A tryptophan on a loop is the landmark of this site on a DUF3558 domain-containing protein from Streptomycetaceae. Nearby lie strands and a helix bearing both acidic and basic side chains. The binder is a 64-residue minibinder, and every structure and binding outcome here is computed, not measured.

Target sequence: MRPLAGGLAVAAVVGGGLWAWQPWRSLEIAQSACWSALSRDDLKPLAGRYGKVYETVPRARIQTPTAPDEPGIRSTDCRVVWNPDDGSGGFLLEAQVAPAWDGVDADRARDTGQHHAVVDLDFGPGAVGLAGGDPDHPVRLYVRCDFQVPTADKPDRKAPPYVRVEVGGEPVDGVSPAKARQAYADAALKIARVAAAEYQCTNQVQLPSAAPAVPELPKEKADG

Starting binder: RRRGGYTRYMAERMLDEFDRHPEQYRRLDEESLKELREMRKRLPSAPDEEIERFYREYLERLNA

Predicted structure:
């Protein structure tokens, strides 16, 4: 009897919805992450409905160039993971802070040369970000920073003109790419404040109180 | 399980910077420099797990 199967189909749809939603499980988010730059509110937009969100291998400080003659290789990262306890987790957010010789123009040229849509983000005087339509590309923030490179006897050694903050990752399924990009831009701003202080930029770094709104970008490939 | 497109992007950008600014990497020993050059050649075809292992091990050396 085909009409009697309708009740079974409704029960299966409702049961499937509850299993996908899993309202009986909880979400635990660390109070802070990434050199204490990020709070729980910064991580929550990227997270799923349950599991644990925490920073792996936390570092107390952003590393700055401390060795003579090698400022271009000094970088520091943080990684925030989501663990749903079923083995399906990944990283929600990875941030990297590094000195940079090239500004946003080099990244834009790379993305456009690969036919990716990109947009500049205005973070105030001397601070330009870049967001792209490719979900695998981070939000990148270039902050002009005049900092000292420790050089025992060569004070004329030039430092890279920028501190670069990159923030990206793989948000949980169901988080829109636009929401994720905005969360990454917001995080990049907070990390840039900490980075500028750690680098002891001698120029006046004027970062805004909030990240610019990130425009919607064409979806370039499906997640997962 | 992580896809790896993000890590592949980061590795590609790092290797491009190495090509443009090799003088900033002169502190690396010769074995590490060989590893960077080798990864440059392999990156287009290497599986994501290999790229992630290379990138993480490299970062650990820099921050040790």
């Amino acid at each position: 009897m085909r009409p009697l199967a309708g009740g079974l189909a409704v029960a299966a749809v409702v049961g499937g919805g509850l299993w996908a939603w899993q309202p009986w499980r909880s979400l635990e988010i660390a109070q802070s992450a990434c050199w204490s730059a990020l709070s729980r509110d910064d991580l929550k937009p990227l997270a799923g409905r349950y599991g644990k969100v925490y920073e792996t291998v936390p570092r107390a400080r952003i590393q700055t160039p401390t060795a003579p003659d090698e400022p271009g290789i000094r970088s520091t990262d943080c990684r925030v993971v989501w663990n749903p306890d079923d083995g399906s987790g990944g990283f929600l957010l990875e941030a990297q802070v590094a000195p940079a010789w090239d500004g946003v123009d080099a990244d834009r040229a790379r993305d456009t040369g690969q036919h990716h849509a990109v947009v500049d983000l205005d973070f105030g005087p001397g601070a330009v970000g870049l967001a792209g339509g490719d979900p695998d590309h981070p939000v990148r923030l270039y902050v002009r920073c005049d900092f000292q490179v420790p050089t025992a006897d060569k004070p004329d050694r030039k430092a890279p003109p920028y501190v670069r903050v990159e923030v990206g990752g793989e948000p949980v399924d169901g988080v829109s790419p636009a929401k994720a990009r905005q969360a990454y831009a917001d995080a990049a701003l907070k990390i840039a404040r900490v980075a500028a202080a750690e680098y002891q930029c001698t120029n006046q770094v004027q970062l805004p109180s909030a990240a610019p709104a990130v425009p919607e970008l064409p979806k370039e490939k499906a997640d997962g | 399980r992580r896809r790896g497109g993000y890590t592949r992007y980061m590795a590609e950008r790092m290797l491009d910077e190495f090509d443009r600014h090799p003088e900033q990497y002169r502190r690396l020993d010769e074995e590490s420099l060989k590893e960077l050059r080798e990864m440059r050649k392999r990156l287009p075809s290497a599986p994501d797990e290999e790229i992630e292992r290379f990138y993480r091990e490299y970062l650990e050396r820099l921050n040790a």

Each trial changes the incumbent, meaning the best design so far, and is compared with it. Changed residues always belong to the binder.

## Trial 1: position 3

Would Arg3→Gln make the binder worse or better at binding the target?

Result: Neither, in the prediction. Arg3, in the N-terminal loop, rests against target Glu170 and forms a backbone hydrogen bond with it. Glutamine lies against target Phe91 instead, apparently an even trade. The starting design remains the incumbent.

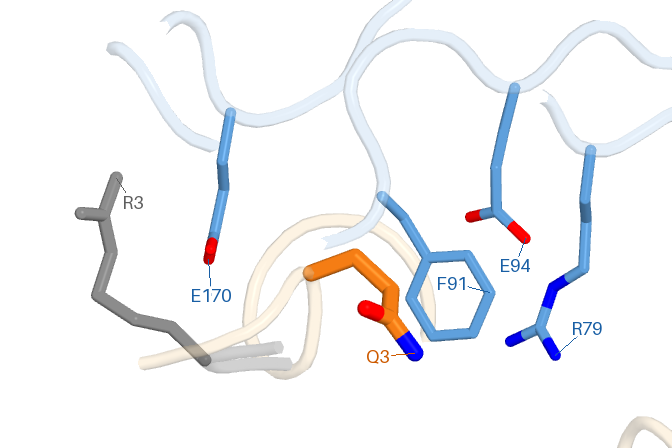
Arg3→Gln near target Phe91 and Glu170, with the old binder laid onto the new pose, the old side chain gray, the new one orange and target residues blue. In every panel, a dashed line is a polar contact in that particular model; the text follows the consensus of the predictions, so the two can differ.

## Trial 2: positions 24 and 27

Should Gln24→Tyr + Arg27→Ser be avoided?

Result: Not necessarily; the pair is predicted to be neutral. Both sit in a binder loop. Gln24 touches target Pro71, Gly72 and Trp101, while tyrosine lets go of Pro71 and adds a hydrogen bond to Trp101. Arg27 leans on target Glu70, which serine only grazes. Gains and losses may cancel, and neither change is kept.

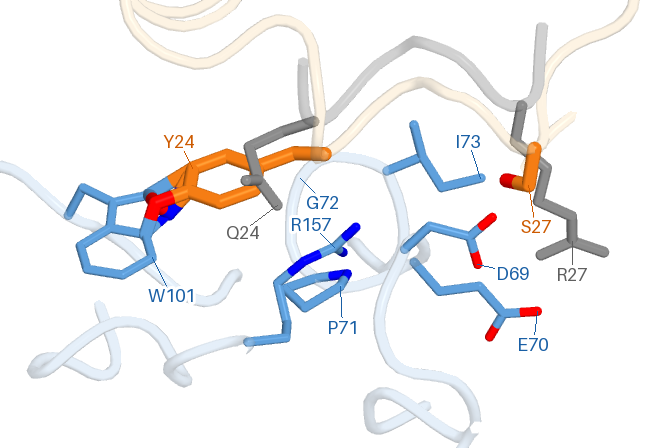
Gln24→Tyr + Arg27→Ser beside target Glu70, Gly72 and Trp101.

## Trial 3: positions 26 and 56

Does the Arg26→Ser + Arg56→Phe variant bind better or worse than the incumbent?

Result: Far better, by prediction. In helix 3, Arg56 forms a salt bridge with target Glu94 but crowds the equally positive Arg79. Phenylalanine lies against both and reaches target Phe91 too. In the loop, serine gives up Arg26's salt bridge to target Asp69, but also ends its close approach to target Arg157.

Relief of charge repulsion and new aromatic packing are plausible causes, though neither change can be credited alone. Both are carried forward.

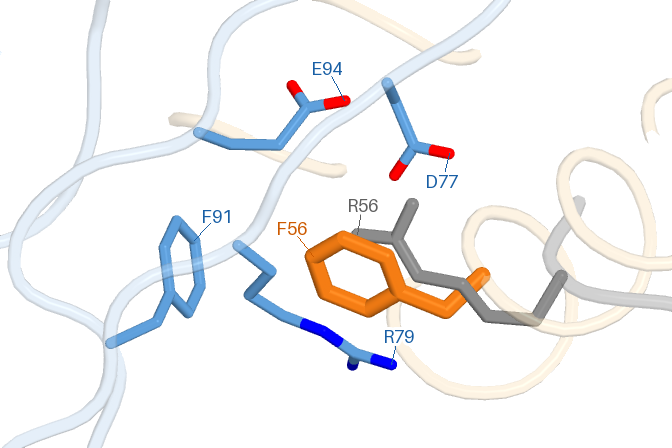
Arg56→Phe among target Asp77, Arg79, Phe91 and Glu94.

## Trial 4: position 24

Is binding preserved, improved or reduced following Gln24→Leu?

Result: Improved, according to the model. In the incumbent, this loop glutamine touches target Trp101 and hydrogen-bonds to the backbone of target Pro99. Leucine cannot make that bond, but it nestles against both Ile73 and Trp101 of the target. A compact nonpolar side chain seems to suit these greasy neighbors, and Leu24 joins the incumbent.

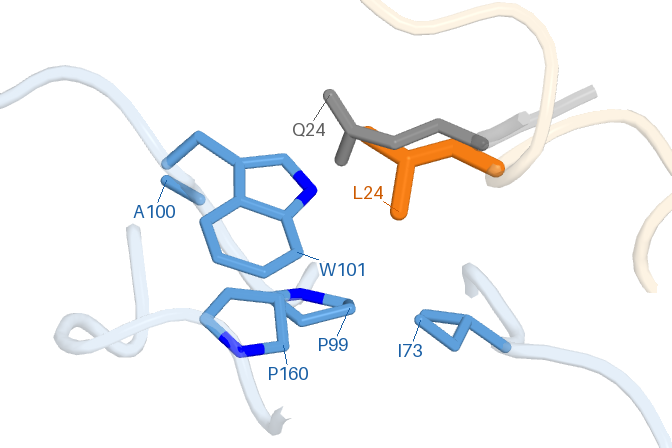
Gln24→Leu with target Ile73, Pro99 and Trp101.

## Trial 5: positions 10 and 12

What does Met10→Arg + Glu12→Val do to affinity?

Result: It sharply reduces predicted affinity. In helix 1, Met10 fits against target Pro138 and Glu166, and Glu12 forms a salt bridge with target Arg110. The variant cannot be placed reliably, so its contacts are unknown. Putting a charge into a packed position could hurt, as could removing Arg110's partner. The pair is dropped.

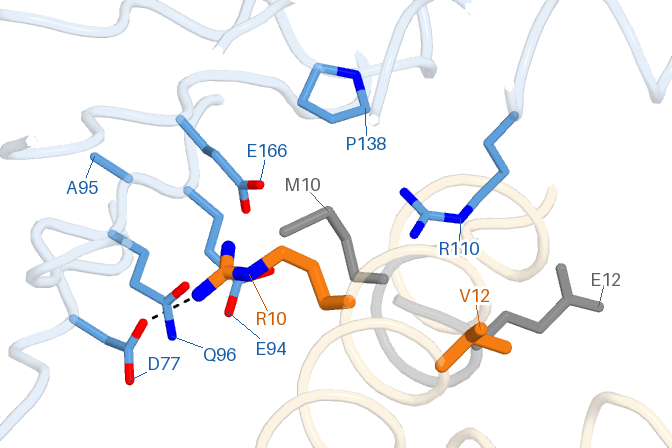
Met10→Arg + Glu12→Val with target Arg110, Pro138 and Glu166.

## Trial 6: position 6

Would Tyr6→His be preferred over the incumbent for engaging the target?

Result: No, the incumbent is predicted to bind far better. Tyr6, in helix 1, is surrounded by target Phe91, Glu94, Asp136, Pro138, Gly168 and Gly169, and hydrogen-bonds to Glu94. Histidine keeps that bond and adds one to the Asp136 backbone, but no longer packs against Phe91, Glu94 or Asp136. Hydrogen bonds apparently cannot replace the fit of the larger ring, so tyrosine stays.

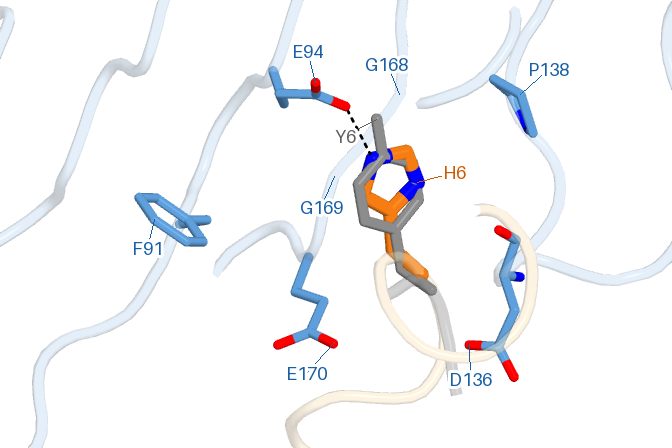
Tyr6→His among target Phe91, Glu94, Asp136 and Pro138.

## Trial 7: positions 6 and 17

Would Tyr6→Gln + Glu17→Gln make this a worse binder or a better one?

Result: Much worse, as modelled. Helix 1 loses both its ring at position 6 and the charge with which Glu17 pairs with target Arg164. No trustworthy arrangement of the complex emerges, and the blame cannot be divided. The incumbent stands.

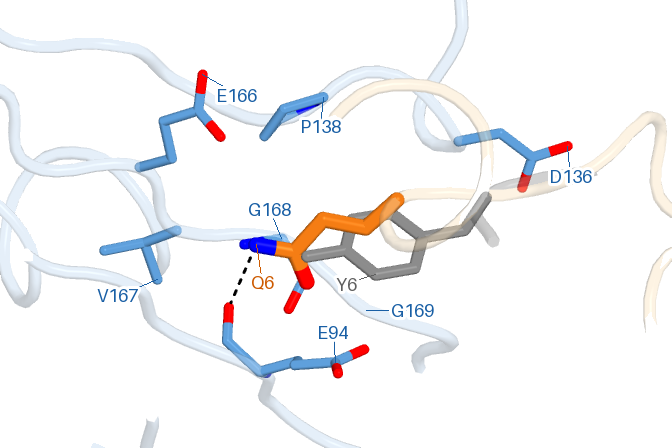
Tyr6→Gln near target Glu94, Pro138 and Gly168.

## Trial 8: positions 6 and 21

Is Tyr6→Asn + His21→Tyr a combination to avoid?

Result: Yes, predicted binding drops steeply. Asn6 forms a backbone-to-backbone hydrogen bond with target Asp136, but of tyrosine's packing partners only Gly168 remains. In the loop, Tyr21 touches target Trp101 as His21 does, yet lacks its hydrogen bond to target Asp102. Either loss may contribute, and both changes are discarded.

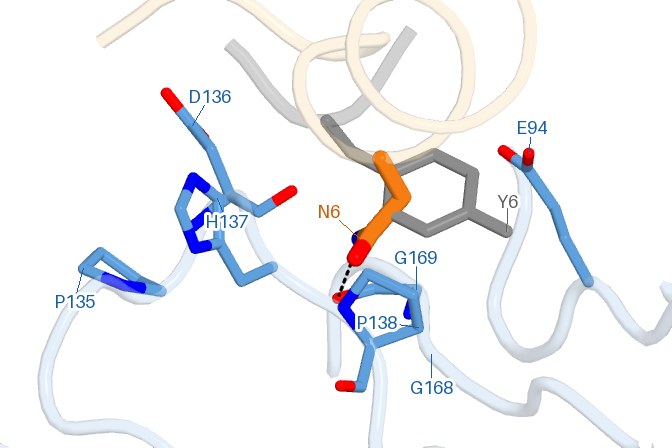
Tyr6→Asn near target Asp136, Pro138 and Gly168.

## Trial 9: positions 6 and 56

Does Tyr6→Trp + Phe56→Tyr bind better or worse than the incumbent?

Result: Far worse in the prediction, and the binder shifts on the target. Trp6 lies against target Glu94, Asp136, His137 and Pro138, without the Glu94 hydrogen bond or the contacts with Phe91, Gly168 and Gly169. Tyr56 hydrogen-bonds to Glu94 and still touches target Arg79, but it too leaves Phe91. Being aromatic seems insufficient when the shape differs, although the two effects cannot be separated. Neither change is kept.

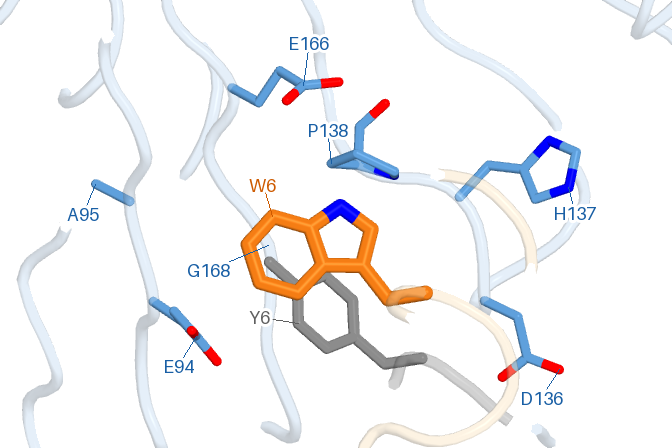
Tyr6→Trp near target Glu94, His137 and Pro138.

## Trial 10: position 60

Does Glu60→Asp preserve, improve or reduce binding?

Result: It reduces predicted binding. Glu60, in helix 3, has no lasting contact with the target, whereas aspartate forms salt bridges with target Arg59 and Arg79. However, binder Asn63 loses its backbone hydrogen bonds to target Gln63 and Arg74. Aspartate favors helices less than glutamate does and may unsettle this end of the binder. Glu60 stays.

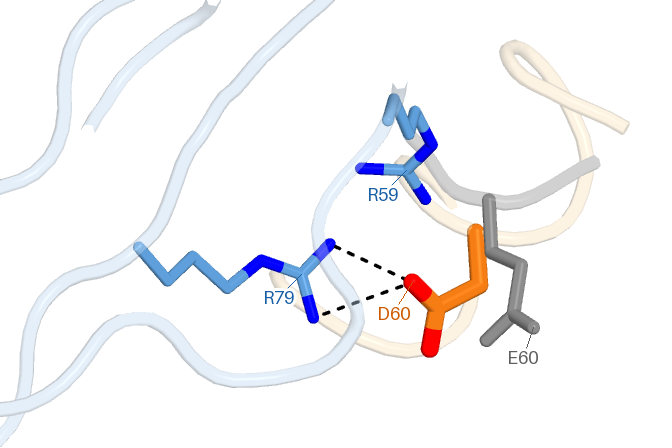
Glu60→Asp with target Arg59 and Arg79.

## Trial 11: positions 1 and 56

How does Arg1→Thr + Phe56→Leu affect affinity?

Result: Computed affinity falls a long way. Neither residue at position 1, the binder's tip, holds on to the target. Leu56 still touches target Arg79 and Phe91 but misses Glu94, and binder Leu59 loses touch with target Gln96. Losing the broad, flat ring is the likelier cause, though it is not tested alone. The incumbent is unchanged.

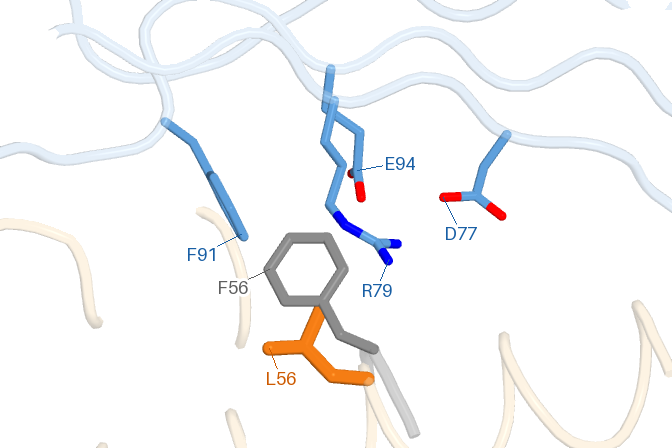
Phe56→Leu among target Arg79, Phe91 and Glu94.

## Trial 12: position 27

Would the Arg27→Ser variant be preferred to the incumbent?

Result: No, the incumbent is expected to bind better. This loop arginine now forms a salt bridge with target Glu70 and lies along target Arg74 despite their like charges. Serine makes no lasting contact, so its short reach probably costs binding. The same change is part of the neutral pair in trial 2, but there Arg27 has no salt bridge to lose and position 24 also changes. Arg27 is retained.

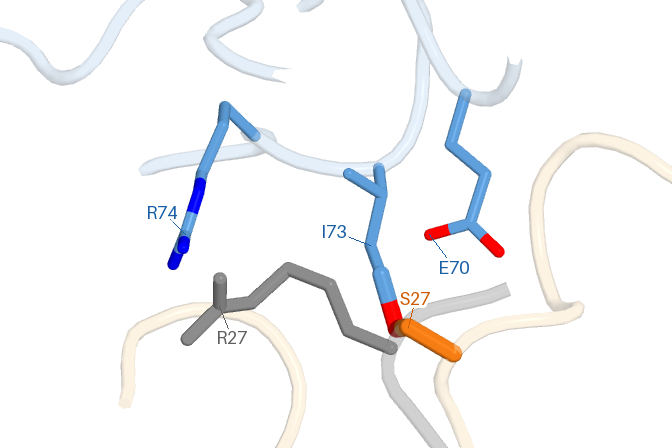
Arg27→Ser near target Glu70, Ile73 and Arg74.

## Trial 13: position 55

Would Tyr55→Arg weaken or strengthen binding?

Result: The model has it weakening greatly. From helix 3, Tyr55 rests on target Glu94 and hydrogen-bonds to both it and Gln96. Arginine offers only a salt bridge with Glu94, and farther away binder His21 and Glu23 lose contacts with target Trp101. A flexible charged chain seems a poor substitute for a rigid ring with a well-placed hydroxyl. Tyr55 stays.

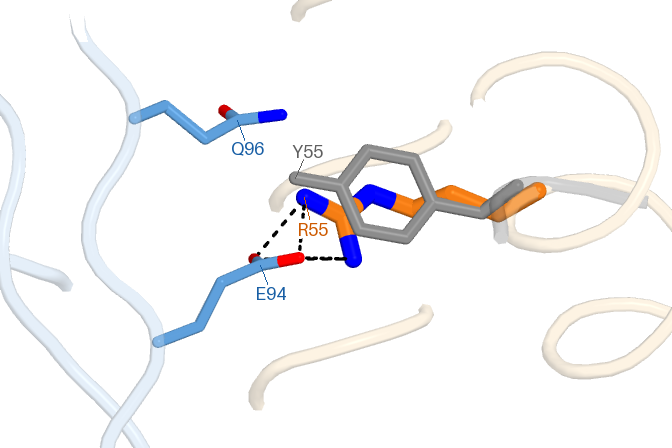
Tyr55→Arg with target Glu94 and Gln96.

## Trial 14: position 61

Should Arg61→Lys be avoided?

Result: Yes, binding is predicted to drop. Neither side chain steadily touches the target from this spot in helix 3, and the charge is unchanged. Binder Asn63 loses its backbone hydrogen bond to target Gln63, but the contacts offer no clear explanation. The change is not kept.

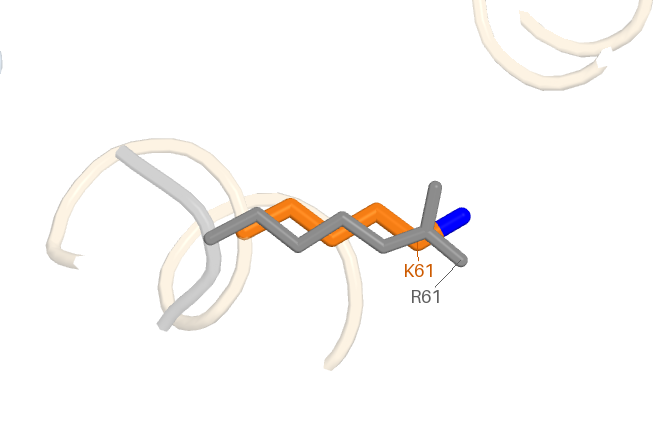
Arg61→Lys, with no target residue close enough to be drawn.

## Trial 15: position 27

Does Arg27→Ala bind the target better or worse than the incumbent?

Result: Worse, by prediction. Alanine touches target Pro71 but gives up arginine's salt bridge to Glu70 and its packing against Arg74. As with serine, binder Asn63 also loses its backbone bond to Arg74, suggesting that the long side chain helps steady this target loop. The incumbent stands.

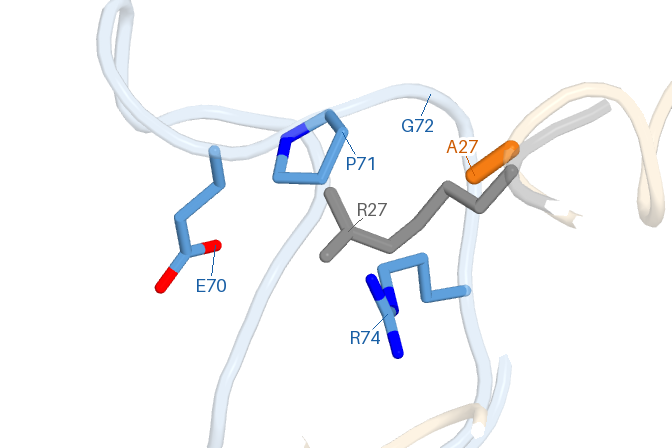
Arg27→Ala near target Glu70, Pro71 and Arg74.

## What does this target want?

The best design carries Gln24→Leu + Arg26→Ser + Arg56→Phe. It has a confidently modelled interface and is predicted to bind far better than the start.

Final binder: RRRGGYTRYMAERMLDEFDRHPELYSRLDEESLKELREMRKRLPSAPDEEIERFYFEYLERLNA

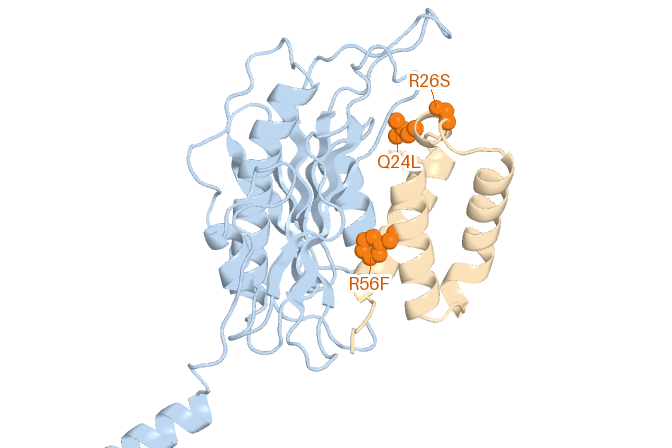
The whole final complex, with the target pale blue, the binder pale orange and the side chains that differ from the start as orange spheres.

The predictions favor binder rings gathered around target Glu94: Tyr6 reaching Phe91 and Pro138, Tyr55 also bonding to Gln96, and Phe56 lying against Arg79 and Phe91. Single changes support both tyrosines, while the evidence for Phe56 and Ser26 comes only from pairs. In the binder's loop, the predictions favor nonpolar Leu24 against target Ile73 and Trp101, and long, positive Arg27 beside target Glu70.

Helix 1 supplies further packing through Met10 and acidic partners for the target's arginines, with Glu12 facing Arg110 and Glu17 facing Arg164. These look worth keeping, though none is tested alone.

The predictions discourage reshaping the rings, shortening Arg27, or trading close packing for a new salt bridge. Even conservative changes at positions 60 and 61, which start with no steady target contact, lower predicted binding.